# Designing a minibinder against L-2-haloalkanoic acid dehalogenase

Binding a site on this L-2-haloalkanoic acid dehalogenase from Bacillales means competing with water. Burying nonpolar surface is generally favorable, but any charge or backbone group buried with it loses its water and needs a new partner. The designs here are 80-residue minibinders that face this trade. All structures and binding outcomes come from a prediction model, and none is measured.

Target sequence: MIKAIIFDLDGTLLNRDESVKKFIDNQYERLKKWVSHIPKEKYISRFIELDNRGYVWKDKVYQQLTEELNITGVTWEDLLQDYIKQFKNHCVPFPNLISMLEEMRSNNLTLGIITNGFGQFQMDNIKALGIDNYFETILVSEWEGIKKPDPQIFRRALHQLHVTPNLDNDC

Starting binder: DDDDDDVIVLYISIGPDGKLNVNPFLVDDDDDDDDVVVVEVVRDDSNNVIKIIIKYYNKGEIKEELYLFWNRGKYIFYLD

This is the structural model for those sequences.
């Protein structure tokens, strides 16, 4: 019997490509005082290229971006902190995400997330999508000390899903 | 012991190619070989995935069908 479904976050529930575009467009406009010597399209396209669909750490992305584009008056650390603080305000879901999760829950499917990433950052993005309430377990690799594809993070998720059939039991 | 259903957990992700991946886990480690999960992928003439059908069999009988539609980054779910 199919009892549970575990999702990846980035690129699966969160439309990360569109979220990145939305964020970086907004960052340029908010920080225009320090970046207006760069055409907006160049700033955005270069960030997206350096980010490599999230494969590159944002400190490395902003270090290279500031050096290449002669950004002064704001540091790569400032831009990184802005990313960390603001990205959650630009999270874009895939279409029909909420209605899909509601249908799954109404069919008594237990739901989970396993995501590789930074603890609070990933959790903030899940909450910004408004989807955290659908999931019995949410495992973020930084908080767990284990990441995909290590089988132990999947075993941990499965163990936590086994506890959910007794909803009144907090053990 | 037809009342003691095995627990199946699905892991769902989008691969680097942008295609939906479904990986079944059979959680009941007491594998009596009577539990079978079959994943059927329906493709269009251009080899794009348009539907995934997940069938759970126990003792040669179909017990559940789950339908996932993946089209242009949309999730559509129903259980039959």
């Amino acid at each position: 019997m199919i009892k549970a479904i575990i999702f990846d976050l980035d690129g699966t529930l969160l439309n990360r490509d569109e979220s990145v575009k939305k964020f970086i467009d907004n960052q340029y406009e908010r920080l225009k005082k320090w970046v207006s010597h760069i055409p907006k399209e160049k700033y955005i396209s270069r960030f997206i290229e350096l980010d490599n669909r999230g494969y590159v750490w944002k400190d490395k992305v902003y270090q290279q971006l500031t050096e290449e584009l002669n950004i002064t008056g704001v540091t790569w650390e400032d831009l990184l902190q802005d990313y960390i603080k603001q990205f959650k305000n630009h999270c874009v879901p895939f279409p029909n995400l909420i209605s899909m999760l509601e249908e799954m829950r109404s069919n008594n499917l237990t739901l989970g997330i396993i995501t590789n990433g930074f603890g609070q950052f990933q959790m903030d993005n899940i909450k910004a999508l408004g989807i955290d309430n659908y999931f019995e377990t949410i495992l973020v690799s930084e908080w767990e000390g284990i990441k995909k594809p290590d089988p132990q993070i999947f075993r941990r998720a499965l163990h936590q899903l086994h506890v959910t059939p007794n909803l009144d039991n907090d053990c | 012991d037809d009342d003691d259903d095995d627990v199946i957990v699905l892991y769902i992700s989008i691969g680097p190619d942008g295609k939906l991946n479904v990986n079944p886990f059979l959680v009941d480690d007491d594998d009596d070989d009577d539990d079978v999960v079959v994943v059927e992928v329906v493709r269009d003439d251009s080899n794009n995935v348009i539907k995934i059908i997940i069938k759970y069999y126990n003792k040669g009988e179909i017990k559940e069908e789950l339908y996932l539609f993946w089209n242009r980054g949309k999730y559509i779910f129903y259980l039959d």

Each trial edits the baseline, the best design so far. At first that is the starting binder, which has no reliable predicted placement on the target.

## The strands of the binder

Trial 1. What does V9N + Y11I do in the binder's first strand?

Result: The pair ranks lower and is discarded. Neither design docks convincingly, so there are no contacts to compare. Asparagine suits a strand less well than valine, and isoleucine lacks tyrosine's ring and hydroxyl, so either edit could be responsible.

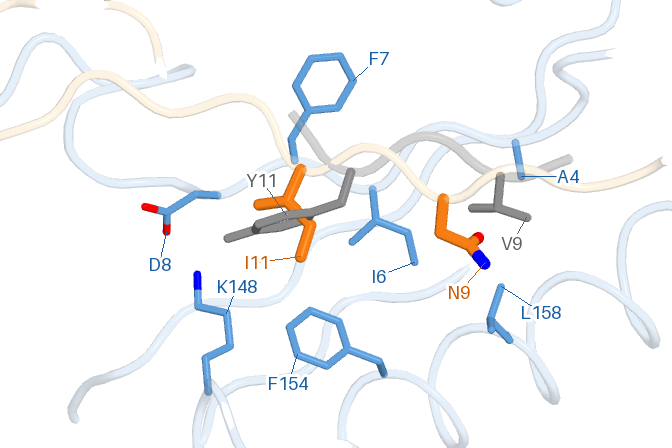
V9N + Y11I near target A4, I6, K148 and F154, with old side chains gray, new ones orange and target residues blue. Only one of the repeated predictions is pictured each time, with dashes for its possible hydrogen bonds; the text goes by what most predictions agree on, which may be fewer bonds.

Trial 2. How does F77M, in strand 6, compare?

Result: The rank is about the same, and F77 stays. A flexible, nonpolar chain replaces a rigid ring, but the binder's placement remains uncertain.

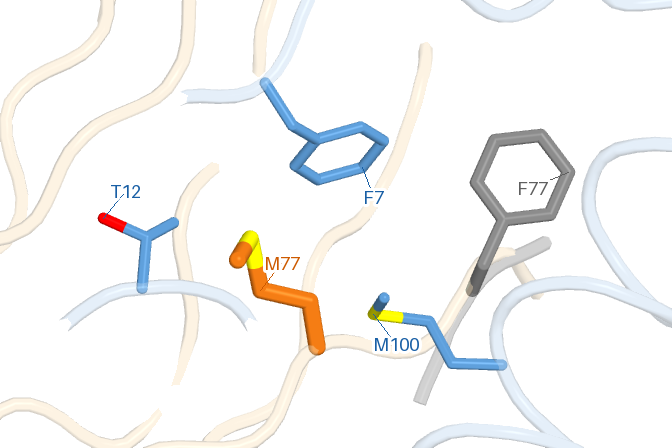
F77M near target F7, T12 and M100, with the old binder laid onto the new pose.

Trial 3. What follows from I12F + L68D, in strands 1 and 5?

Result: This design ranks lower and is set aside. One edit adds bulk, while the other puts a charge in place of a hydrocarbon. With no dependable pose, their effects cannot be separated.

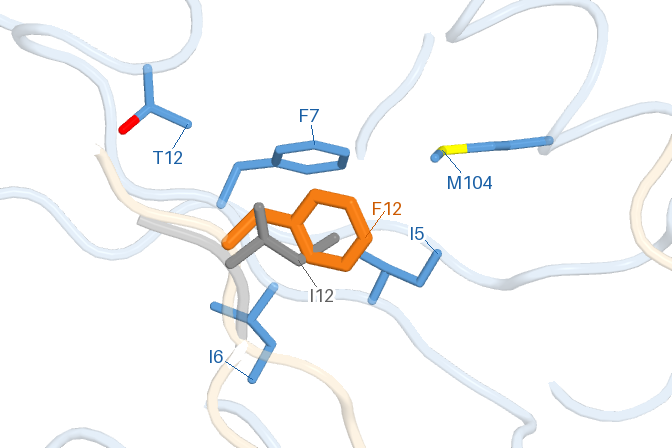
I12F with target I5, I6, F7, T12 and M104.

Trial 4. What happens with E64N in strand 5?

Result: The ranking hardly moves, so E64 remains. The side chain becomes shorter and neutral, and the complex is still unresolved.

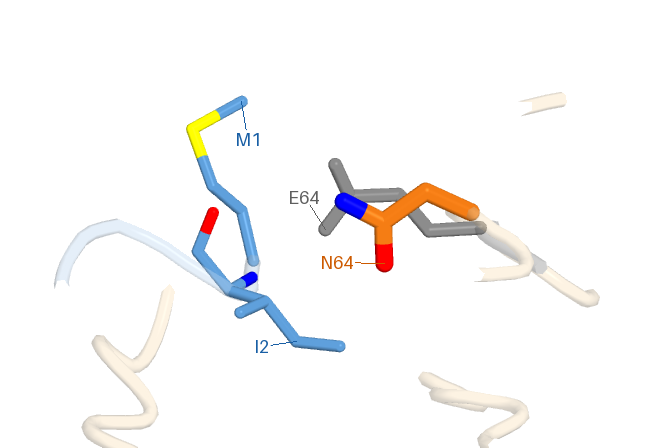
E64N beside target M1 and I2.

Trial 5. Where does Y11L place the design?

Result: It ranks roughly level with the baseline and is not kept. Leucine preserves nonpolar bulk without the ring or hydroxyl. Since neither design has a settled pose, this says little about what a formed interface needs here.

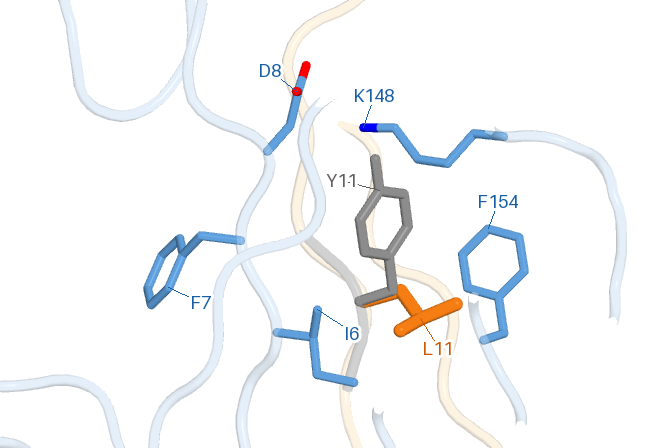
Y11L with target I6, F7, D8, K148 and F154.

Trial 6. What about L10E, its neighbor in strand 1?

Result: Glutamate ranks lower, and L10 stays. A charge may be costly to bury here, though that is an inference from chemistry, as neither design offers trustworthy contacts.

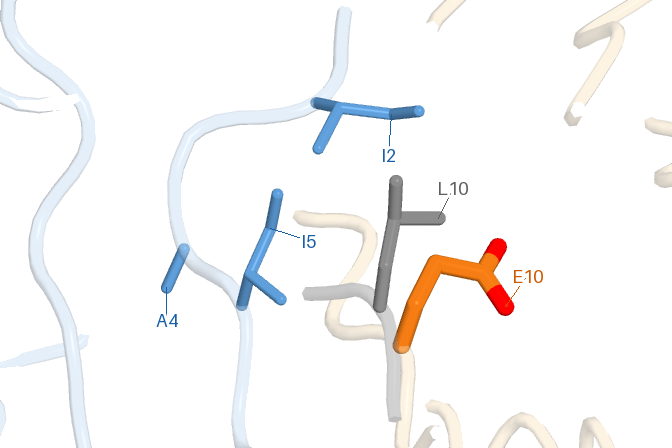
L10E near target I2, A4 and I5.

Trial 7. How does I8Y + Y75L fare, in strands 1 and 6?

Result: There is no real change in rank, and neither edit is adopted. One strand gains an aromatic ring and the other loses one. The pose stays uncertain, and opposing effects could be hiding each other.

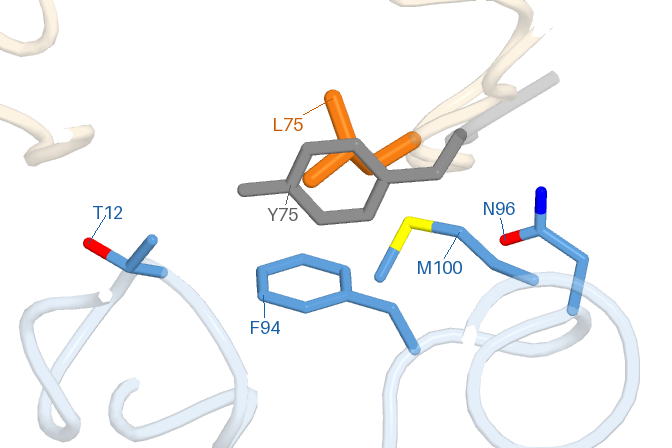
Y75L with target T12, F94, N96 and M100.

Trial 8. What comes of I54L in strand 4?

Result: The two designs rank about equally, so I54 is retained. Moving the side chain's branch point preserves its size and nonpolar character, and the binder still has no clear placement.

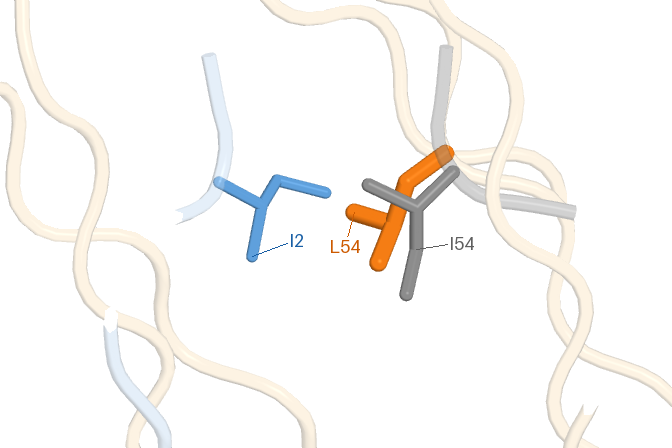
I54L near target I2.

## The target's first strand and following loop

Trial 9. What does I14V do in the binder's strand 1?

Result: It ranks higher and becomes the baseline. Where there was no credible pose, binder V14 now rests against target G11 and T12, and its backbone hydrogen-bonds to T12.

Valine keeps isoleucine's strand-friendly branching with one carbon fewer, which may let it sit closer to this loop. The contacts alone do not explain why so small an edit settles the whole complex.

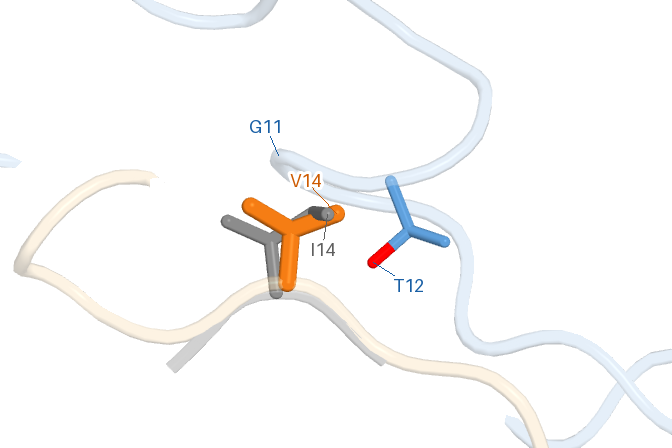
I14V beside target G11 and T12.

Trial 10. How does Y11E fare on this baseline?

Result: The design ranks lower, and Y11 stays. In the baseline, the binder's tyrosine lies against target I6, D8 and F154 and hydrogen-bonds to K148. With glutamate, the pose becomes unreliable.

A carboxylate could in principle pair with K148. It probably covers I6 and F154 poorly, however, and may be repelled by D8.

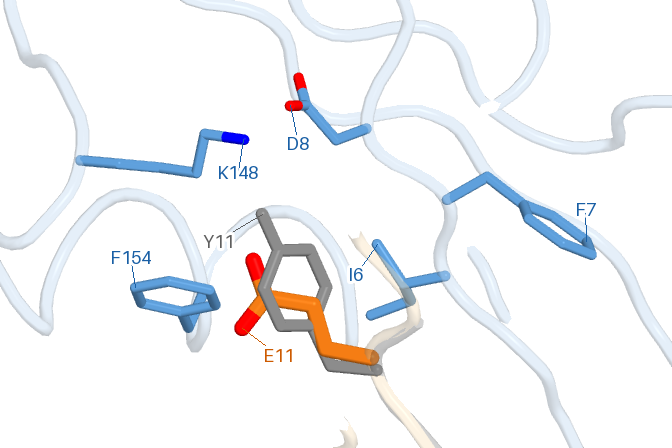
Y11E with target I6, D8, K148 and F154.

Trial 11. What is the effect of Y11N + Y75W, in strands 1 and 6?

Result: The pair ranks far lower and is dropped. The variant has no dependable pose. In the baseline, binder Y11 makes the contacts just described, while Y75 nestles against target T12, F94 and M100 and hydrogen-bonds to the T12 backbone. The backbone of Y75 also bonds to P95 and N96.

Asparagine may be too small to replace Y11, and tryptophan is bulkier than Y75 and lacks its hydroxyl. Either or both could account for the fall.

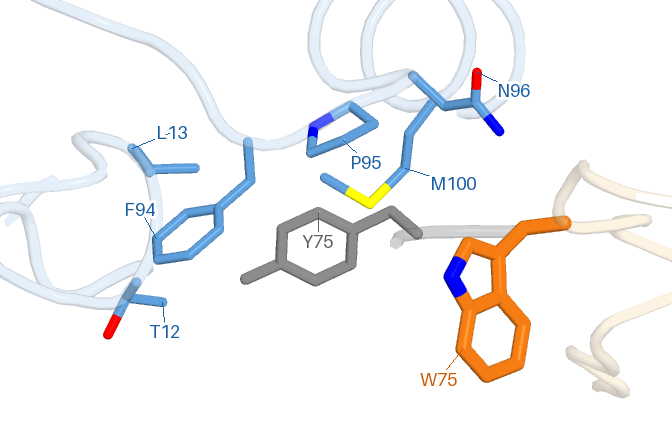
Y75W with target T12, F94, P95, N96 and M100, the variant laid onto the earlier design's pose.

## The target's N-terminus and the stretch from P95 to L109

Trial 12. What does L66I do in the binder's strand 5?

Result: The rank is essentially unchanged, and L66 remains. Both side chains lean on target I2, which suggests that either shape supplies the nonpolar surface this contact needs.

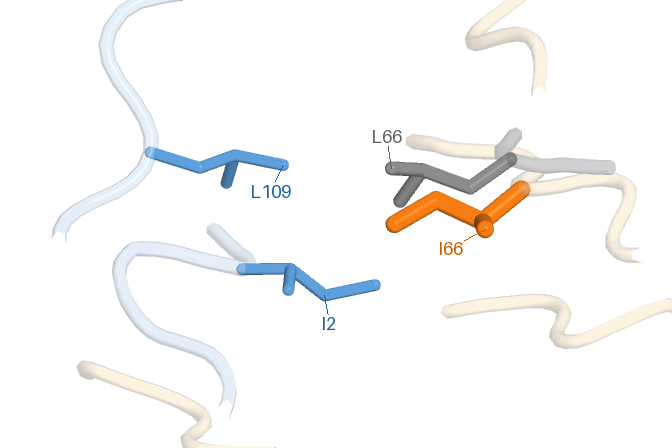
L66I with target I2 and L109.

Trial 13. How does K74A + L79M, both in strand 6, compare?

Result: This pair ranks far higher, and both edits enter the baseline. Binder K74 touched target P95 and N96, whereas A74 touches only P95. At position 79, leucine met target N107, and methionine reaches L109 as well.

Alanine may spare the cost of confining a long, charged chain, and flexible methionine may fit the nonpolar L109 better. Neither is tested alone, so the credit belongs to the pair. The predicted gain comes even though binder Y11 loses contact with target D8 and the backbone of binder P16 loses its hydrogen bond to target R53.

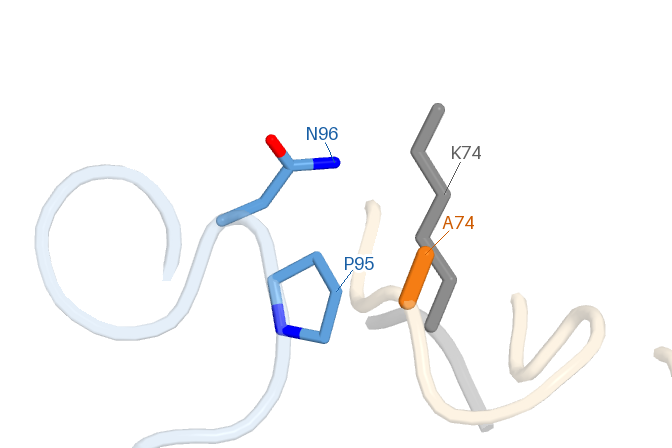
K74A beside target P95 and N96.

Trial 14. What happens with E64Q in strand 5?

Result: Glutamine ranks higher and is carried forward. Binder E64 lay against target M1 and hydrogen-bonded to the I2 backbone. Q64 keeps both interactions and also presses against I2, while binder Y56 gains a hydrogen bond to the M1 backbone.

A neutral amide is probably easier to bury beside these nonpolar residues. Asparagine, also neutral, made no clear difference in trial 4, so length may matter too, although that trial used a baseline with no settled pose.

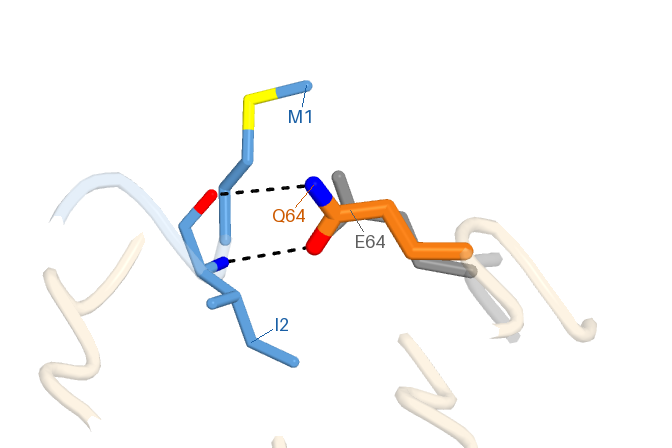
E64Q beside target M1 and I2.

## Binder strands 2, 5 and 1

Trial 15. Where does N23R, in strand 2, leave the design?

Result: It ranks about where the baseline does, so N23 stays. Neither side chain touches the target consistently, which may be why the added length and charge matter little. Binder V27 loses contact with target T164 at no evident cost.

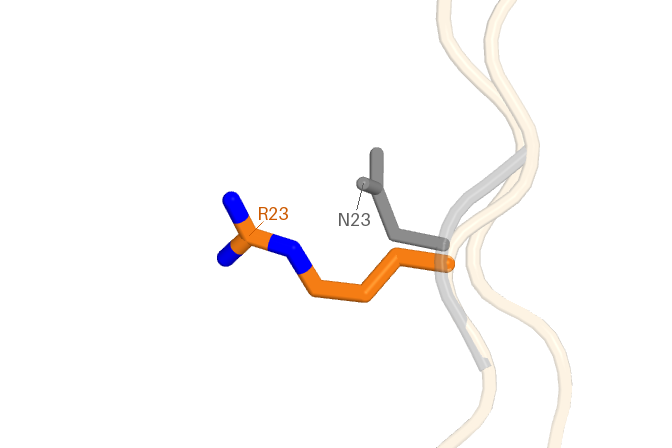
N23R, with no target residue close enough to be drawn.

Trial 16. What does L68N do in strand 5?

Result: The variant ranks far lower and is rejected. Binder L68 only grazes target M100, and asparagine makes no lasting contact, a local change too small to explain the drop.

The wider interface shifts as well. Binder L10, V14 and V27 lose their contacts with target I5, G11 and L158 respectively, while binder Y11 and S13 move against target D8. Leucine may therefore support the binder's own fold. That would also fit trial 3, where L68D was part of a lower-ranking pair.

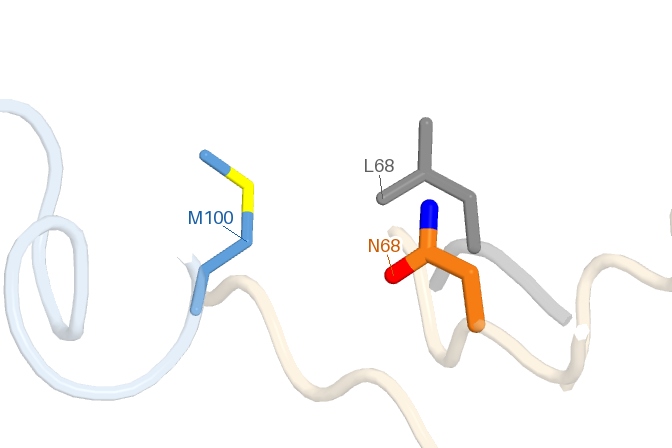
L68N near target M100.

Trial 17. How does Y11E fare on the current baseline?

Result: It ranks far lower, and tyrosine is kept. Binder Y11 covers target I6 and F154 and hydrogen-bonds to K148, while glutamate merely brushes these residues. As in trial 10, a charge complementary to lysine does not appear to make up for the lost ring.

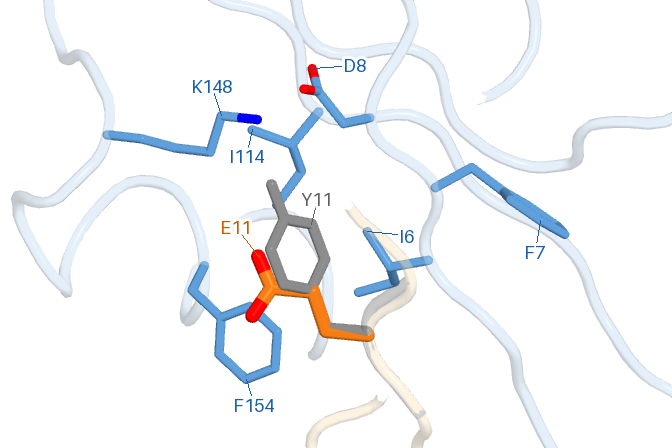
Y11E with target I6, F7, D8, K148 and F154.

## The whole interface

The best design comes from trial 14 and carries I14V + E64Q + K74A + L79M. It ranks far higher than the start, and its interface is predicted with confidence.

Final binder: DDDDDDVIVLYISVGPDGKLNVNPFLVDDDDDDDDVVVVEVVRDDSNNVIKIIIKYYNKGEIKQELYLFWNRGAYIFYMD

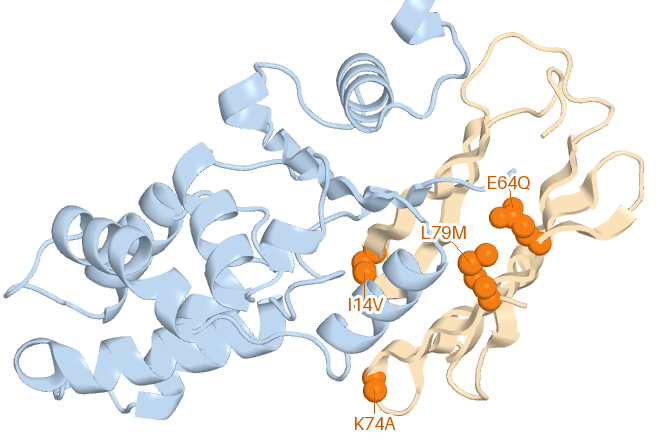
The final complex, with the target pale blue, the binder pale orange and side chains that differ from the start as orange spheres.

The predictions favor a binder that pairs a strand with the target's first strand. Binder D6, I8, L10 and I12 form backbone hydrogen bonds along target M1 to D8, and the nonpolar side chains from V7 to I12 cover target residues such as I2, I5, I6 and F7. Position 11 does best with tyrosine, whose ring meets target I6 and F154 while its hydroxyl can reach K148. At position 14, beside target G11 and T12, the smaller valine is preferred to isoleucine.

In strand 6, the modelled interface rests on binder Y75, which links target T12 to the F94 to M100 region, and on F77 against target E103, M104 and L109. A small residue at 74 and methionine at 79 are favored as a pair. At the target's N-terminus, the predictions favor neutral glutamine at binder position 64 and accept leucine or isoleucine at 66.

They argue against glutamate at binder positions 10 and 11, even with a target lysine near the latter. They also disfavor replacing binder L68 with a small polar residue, although that leucine makes little contact with the target.